# Nanobody swaps against a Bifidobacterium simiarum toxin

The target is a toxin from Bifidobacterium simiarum, possibly just one domain of it.

Target sequence: MNDHFIWFDSKFPWQVYLRIREDDVPAKILRSAYKHQLTTTDIIHAWRTSIGPIAVDDSREDAVYIFLGPKPHAMSWIELGVIFRNDIPIIAHAMKARPKYLRKAGLL

Starting nanobody, numbered sequentially along the chain: QVQLQESGGGLVQAGGSLKLSCTASGLSIGPHRMGWFRQIARKKREFVASISSSGSTTNYLDSVKGRFIISRDDAKNTLYLQMNSLKPEDTAVYYCAAVNPARYRVIVSNVAYWGQGTQVTVSS

Predicted complex (target, then binder):
Amino acid sequence: MNDHFIWFDSKFPWQVYLRIREDDVPAKILRSAYKHQLTTTDIIHAWRTSIGPIAVDDSREDAVYIFLGPKPHAMSWIELGVIFRNDIPIIAHAMKARPKYLRKAGLL
Amino acid sequence: QVQLQESGGGLVQAGGSLKLSCTASGLSIGPHRMGWFRQIARKKREFVASISSSGSTTNYLDSVKGRFIISRDDAKNTLYLQMNSLKPEDTAVYYCAAVNPARYRVIVSNVAYWGQGTQVTVSS
């Protein structure tokens, strides 16, 4: 089991807290992913159980890939915005999934 | 609708070459580790080759190493398998696979999307 620390992007180093199977790809979680008050546990669970990518926003320097993952113990989906650098997933955005992406994934 | 569509299969004499292609629609292959699997009738799907999302790391089944070359062209949303020095034992249905990006290993249980398969037949 590899334990990792979750760091914010600013002046702090970053890591993902990974408490599970050796097969899971660790991800960095940026401070920006917390602006909609989802917990680290919710974000990690959504990432590990996600479907996608279902969309991409490539209008910026780094393409942002949209994934959907279920929220534990809820009838709702979490929308994740993920950047890939050097094969490392970086979760930059997390919020209650917007209907447009749910429809695109066939969940509405 | 997510779809992986293989092409390039066919009949070839032993010692020959084929190049398989797999083009994705409804999904970008960019974040996916990608792989090729093959299946002979009445057997489990067998890992053949894999390539990381960046393209920097490849892995091969021992019996095809040195003969098969996996590659990807993300701008064309396409995965390739160059098969050289083909042998009759390479005869199988070949499947394109896109692995869930949250998973590290390229194994059947981690595959999020499968292609329909393309037949490769190598005559002696």

All structures and outcomes here are computational predictions, not measurements.

Round 1. Is the nanobody predicted to bind better with valine in place of Pro31 and arginine in place of Tyr104? Yes, far better, and this variant becomes the incumbent. Val31, in CDR1, packs against target Tyr65 and Phe84 as proline does. In CDR3, Arg104 keeps tyrosine's contacts with target Asp23, gives up target Val25, and adds hydrogen bonds to the target backbone at Glu22 and Asp24. Binder Arg103 also gains a salt bridge to Asp23. A positive side chain plausibly suits this acidic loop, though neither swap is tested alone.

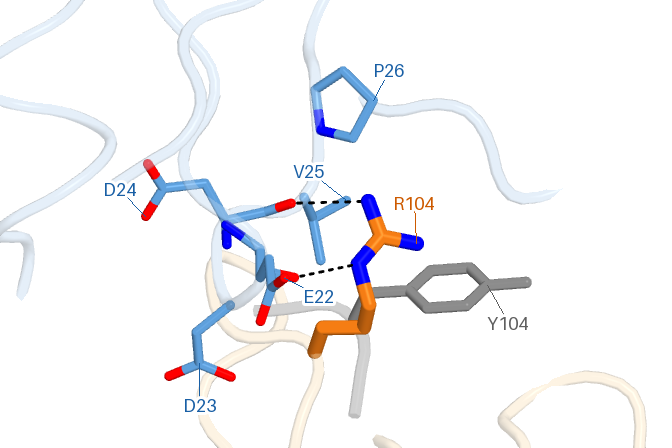
Arginine in place of Tyr104 beside target Glu22 to Pro26, with the old side chain gray, the new one orange and target residues blue. Here and below, any dashes link polar atoms that lie close in one sampled model; a bond that most other predictions lack is treated as absent in the text.

Round 2. Are lysine in place of Ala102 and aspartate in place of Arg103, taken together, predicted to enhance affinity, reduce it or leave it unchanged? They reduce it sharply, and no reliable complex emerges. The incumbent's Ala102 rests against target Trp47 and makes a backbone hydrogen bond with target Val25. Its Arg103 forms salt bridges with target Asp23 and Asp24 and bonds to the backbone of target Arg48. Crowding at 102 or charge repulsion at 103 could be responsible.

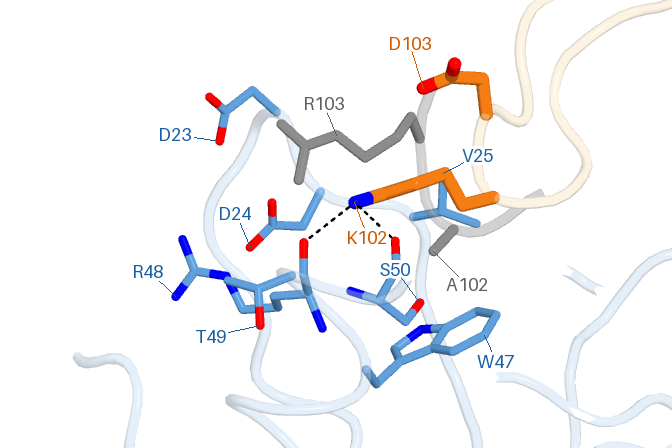
Lysine in place of Ala102 and aspartate in place of Arg103, near target Asp23, Asp24 and Trp47.

Round 3. Only variants predicted to improve binding make the cut: does one with alanine in place of Ser54 and glycine in place of Asn100 qualify? It doesn't; predicted binding falls steeply and the pose becomes uncertain. Ser54, in CDR2, only grazes target Asp87, whereas Asn100, in CDR3, hydrogen-bonds to the backbone of target Ser50. Glycine removes that side chain and may loosen the loop, making it the likelier but unproven cause.

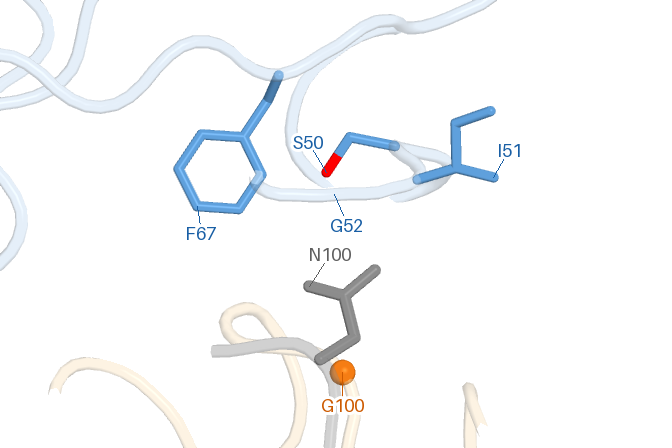
Glycine in place of Asn100, near target Ser50, Ile51 and Gly52.

Round 4. True or false: glutamine in place of Arg103 is predicted to outperform the incumbent? False, it falls far short, with no dependable pose. Glutamine can donate hydrogen bonds but cannot form arginine's salt bridges to target Asp23 and Asp24. The positive charge appears worth having even with target Arg21 nearby.

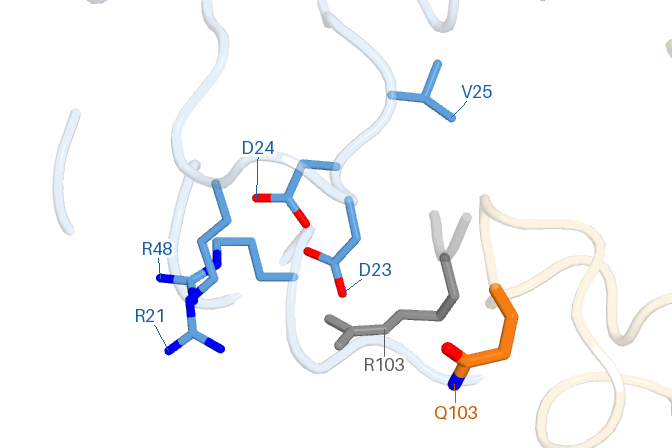
Glutamine in place of Arg103, near target Arg21, Asp23, Asp24 and Arg48.

Round 5. Does glycine in place of Asn110 give a stronger or a weaker predicted binder? A weaker one. Asn110, in CDR3, hydrogen-bonds to target Asp23, while glycine makes no lasting contact. The bond seems useful, though the complex still forms without it.

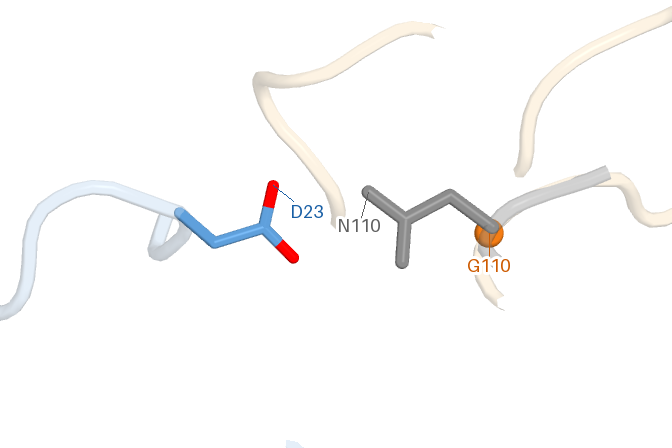
Glycine in place of Asn110, beside target Asp23.

Round 6. Is methionine in place of Ala102 expected to make the binder stick better? No, much worse, and the binder cannot be placed with confidence. Alanine fits a single methyl group against target Trp47 while its backbone pairs with target Val25. A longer side chain probably lacks room, even a hydrophobic one.

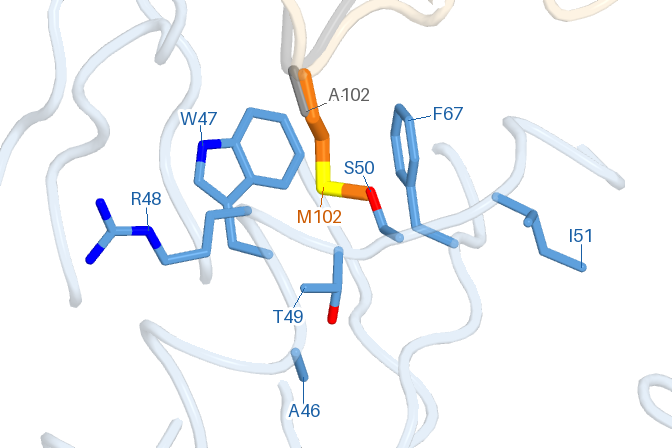
Methionine in place of Ala102, laid onto the earlier design's pose near target Trp47, Ser50 and Phe67.

Round 7. Is the variant with phenylalanine in place of His32 predicted to be the better binder? Yes, and it becomes the incumbent. Both CDR1 side chains lie against target Pro53, so no new partner explains the gain. A wholly nonpolar aromatic ring may suit the proline better than histidine's polar one.

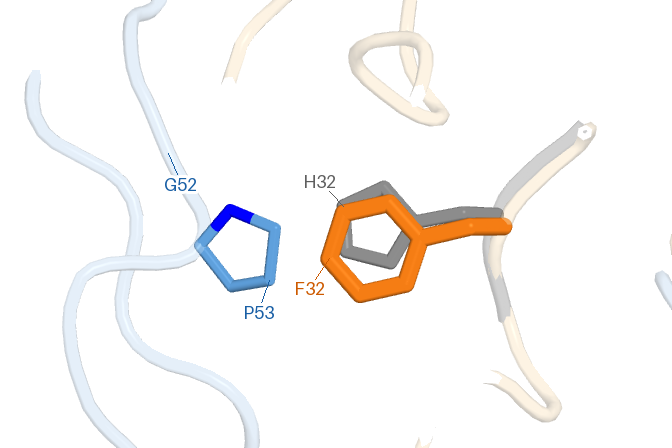
Phenylalanine in place of His32, beside target Gly52 and Pro53.

Round 8. How should isoleucine in place of Arg103, together with aspartate in place of Asn110, be classed for predicted affinity? As strongly affinity-reducing, with no trustworthy pose. Isoleucine can supply neither this incumbent's salt bridge to target Asp24 nor its bond to the backbone of target Arg48. Aspartate brings a negative charge to where asparagine bonds with target Asp23. Either swap could hurt.

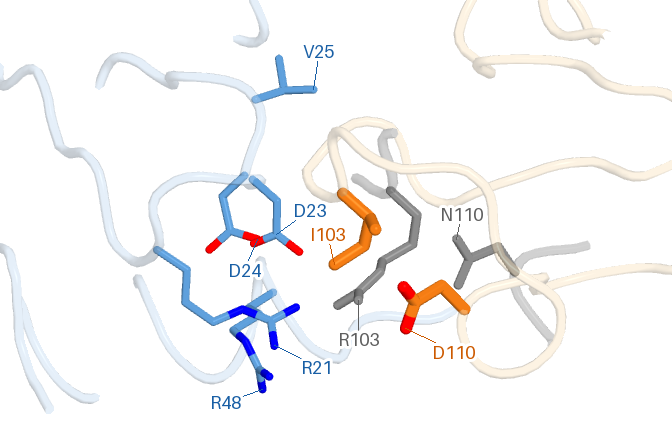
Isoleucine in place of Arg103 and aspartate in place of Asn110, near target Asp23, Asp24 and Arg48.

Round 9. Does tyrosine in place of Arg103 qualify as a predicted improvement? It doesn't; computed binding drops heavily and the pose is left in doubt. Tyrosine has reach and a hydrogen-bond donor, but no positive charge for target Asp24. Size and polarity alone seem insufficient.

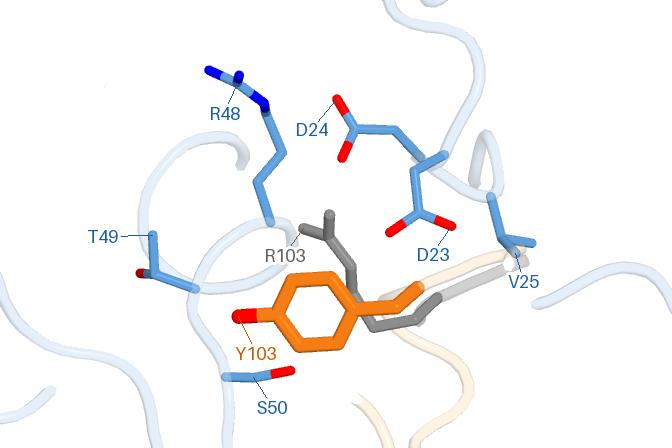
Tyrosine in place of Arg103, laid onto the earlier design's pose near target Asp23, Asp24 and Arg48.

Round 10. True or false: aspartate in place of Asn100 would beat the incumbent in modelled binding? False, it trails badly and yields no convincing complex. The two side chains are nearly the same shape, but aspartate lacks the amide's donor group. Asparagine probably donates its hydrogen bond to the backbone of target Ser50, where a carboxylate would be a poor match.

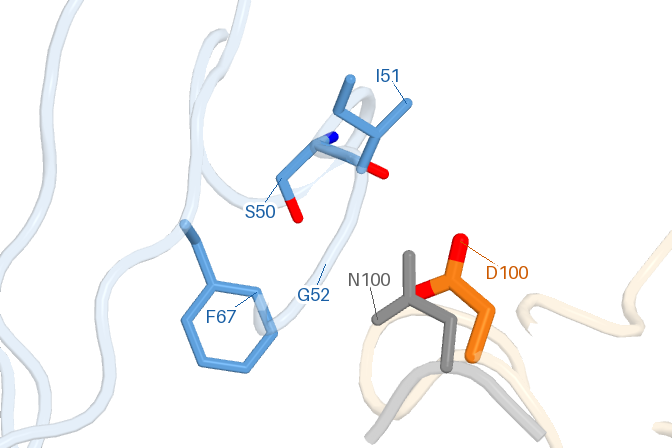
Aspartate in place of Asn100, laid onto the earlier design's pose near target Ser50, Ile51 and Gly52.

Round 11. With valine in place of Pro101, is the predicted binder stronger or weaker? Much weaker. This CDR3 proline nestles against target Pro53, Phe67 and Phe84; valine keeps only Phe67 and picks up target Trp47. Binder Asn100 and Tyr113 lose their bonds to the target backbone, and binder Arg103 comes close to the like-charged target Arg48. New packing by binder Val31 and Ala102 does not compensate. Proline's rigid ring probably holds the loop in shape as well as covering the hydrophobic patch.

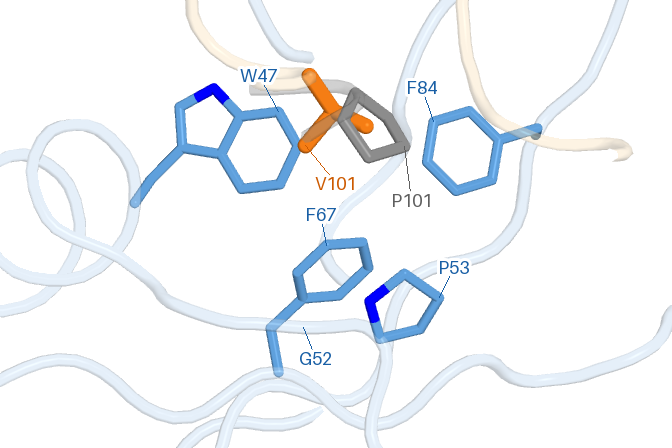
Valine in place of Pro101, among target Trp47, Pro53, Phe67 and Phe84.

Round 12. Is isoleucine in place of Arg105 predicted to tighten binding? No, it weakens it greatly, leaving no well-defined pose. Arg105, in CDR3, packs against target Asp23 and bonds to it through the binder's backbone, so the contacts do not fully explain the loss. Its charge may help beside the acidic loop, or branched isoleucine may distort the backbone.

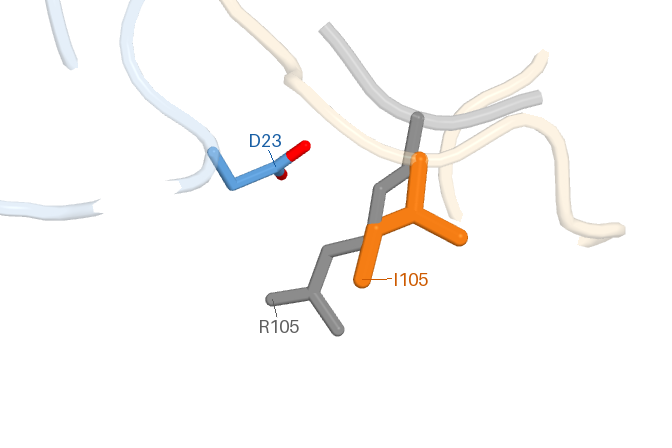
Isoleucine in place of Arg105, laid onto the earlier design's pose beside target Asp23.

Round 13. Is valine in place of Phe32 predicted to give the better binder? No, a far worse one. Valine makes no consistent target contact and is probably too short to reach target Pro53. Binder Tyr113 now packs against that proline, without making up the difference.

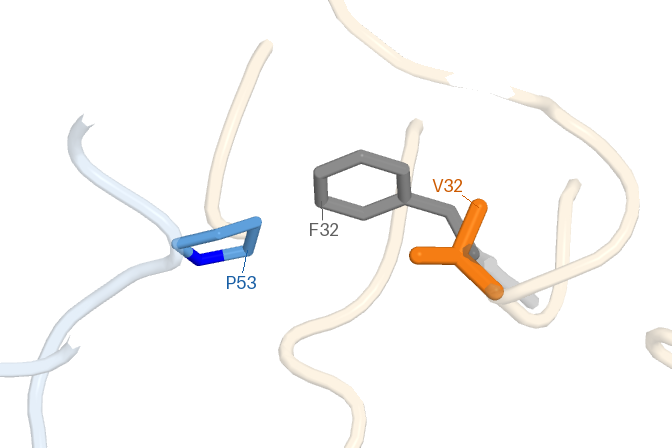
Valine in place of Phe32, near target Pro53.

Round 14. With Phe32 now present, is methionine in place of Ala102 predicted to be affinity-enhancing, affinity-reducing or neutral? Strongly affinity-reducing, as in round 6, and again without a credible pose. The change in CDR1 does not appear to relieve the tight fit by target Trp47 and Val25.

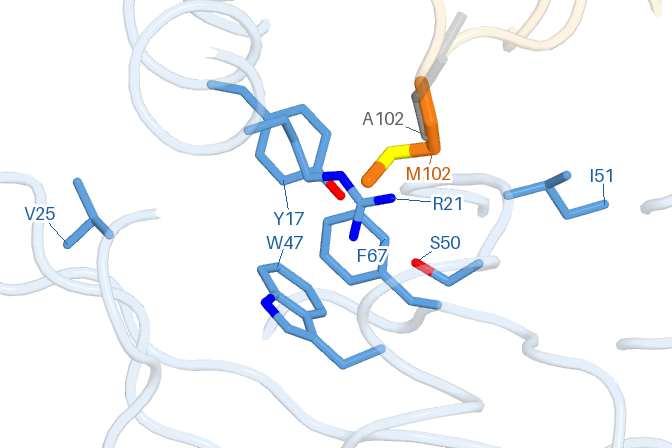
Methionine in place of Ala102, near target Val25, Trp47 and Phe67.

Round 15. If only predicted gains count, does glycine in place of Arg103 qualify? It doesn't; predicted binding falls a long way and no pose is reliable. Glycine has no side chain to clash, which suggests that the common problem at 103 is losing arginine's hold on target Asp24 and the backbone of target Arg48.

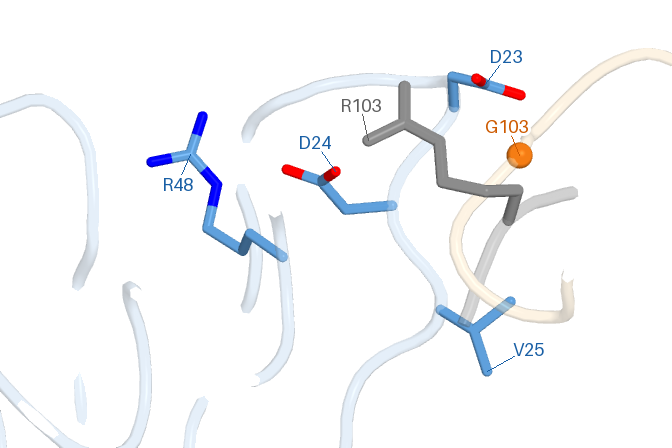
Glycine in place of Arg103, laid onto the earlier design's pose near target Asp23, Asp24 and Arg48.

Round 16. True or false: methionine in place of Leu27 is predicted to outperform the incumbent? True, and it takes over as the incumbent. Leucine, in CDR1, touches target Pro53 and Val56. Methionine keeps Pro53 and trades Val56 for target Ala55 and Tyr65. Its flexible, unbranched chain may settle more easily across these strand residues.

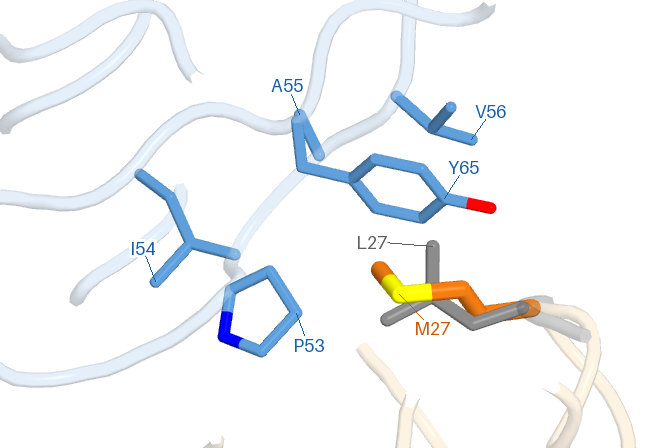
Methionine in place of Leu27, beside target Pro53, Ala55, Val56 and Tyr65.

Round 17. Which describes the variant with tyrosine in place of Phe32: a stronger predicted binder or a weaker one? A much weaker one. The ring still meets target Pro53, but binder Met27 loses contact with both Pro53 and target Ala55. The added hydroxyl may disturb the packing that the two CDR1 residues share.

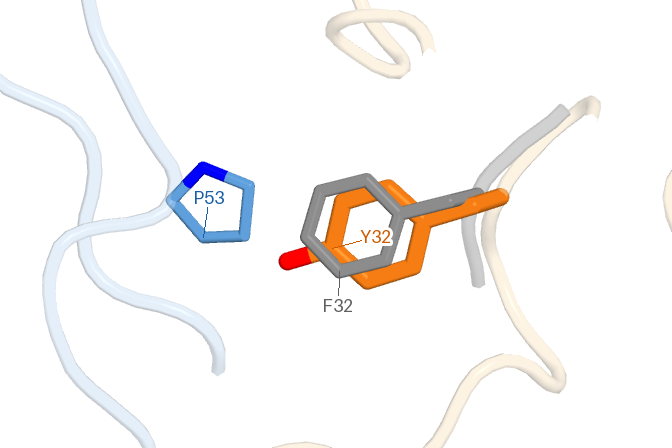
Tyrosine in place of Phe32, beside target Pro53.

Round 18. Is phenylalanine in place of Ala102 expected to help the binder hold the target? No, predicted binding is far worse and the placement is uncertain. An aromatic ring might seem a good partner for target Trp47, but as with methionine, its bulk probably prevents the close backbone pairing with target Val25.

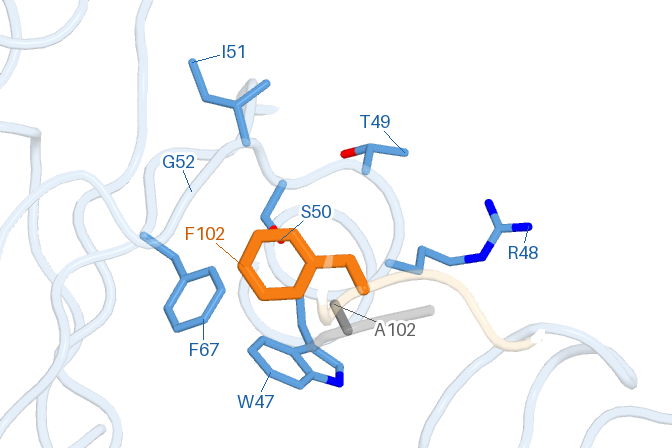
Phenylalanine in place of Ala102, laid onto the earlier design's pose near target Trp47, Ser50 and Phe67.

Round 19. Is the variant with leucine in place of Met27 and serine in place of Asn100 predicted to be the better binder? No, it is worse. Leucine touches target Pro53, Ala55 and Val56 but misses target Tyr65. Serine loses the bond to target Ser50 and only brushes target Gly52, while binder Arg104 gains packing against target Asp24. Leucine is already the less favored residue in round 16, so serine's share of the loss is unclear.

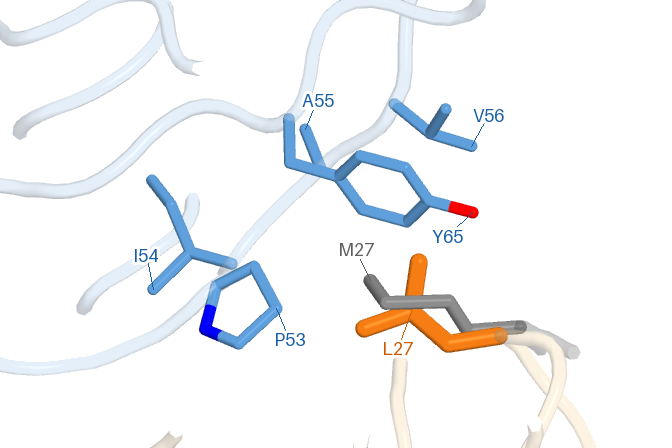
Leucine in place of Met27, beside target Pro53, Ala55, Val56 and Tyr65.

The best design overall comes from round 16 and carries Met27, Val31, Phe32 and Arg104. Its modelled interface is confident, and it is predicted to bind far better than the starting nanobody.

Final sequence: QVQLQESGGGLVQAGGSLKLSCTASGMSIGVFRMGWFRQIARKKREFVASISSSGSTTNYLDSVKGRFIISRDDAKNTLYLQMNSLKPEDTAVYYCAAVNPARRRVIVSNVAYWGQGTQVTVSS

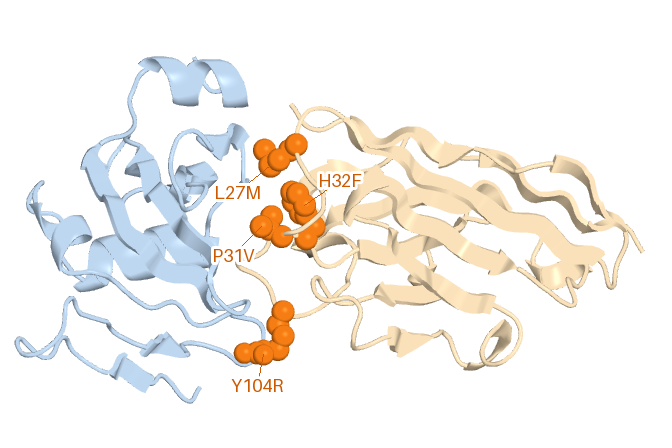
The whole final complex, with the target pale blue, the binder pale orange and side chains that differ from the start as orange spheres.

Against the target's acidic Glu22 to Asp24 loop, the predictions favor positive charges and hydrogen-bond donors: binder Arg103, Arg105 and Asn110, and probably Arg104. Every replacement tried for Arg103 fares far worse. Just before these in CDR3, the fit seems to call for asparagine at 100 to reach the backbone of target Ser50, rigid proline at 101 against target Pro53, Phe67 and Phe84, and small alanine at 102 beside target Trp47.

In CDR1, the predictions favor nonpolar side chains: methionine at 27 across target Pro53, Ala55 and Tyr65, and phenylalanine at 32 on Pro53. Binder Val31 covers target Tyr65 and Phe84, though its own benefit is unproven. Binder Ser53 and Tyr113 add hydrogen bonds to target Asp87 and the Pro53 backbone, but are never varied. The swaps to avoid, on these predictions, are those that remove positive charge or add negative charge near the acidic loop, put aspartate at 100, replace Pro101, add bulk at 102, or shorten or hydroxylate the side chain at 32.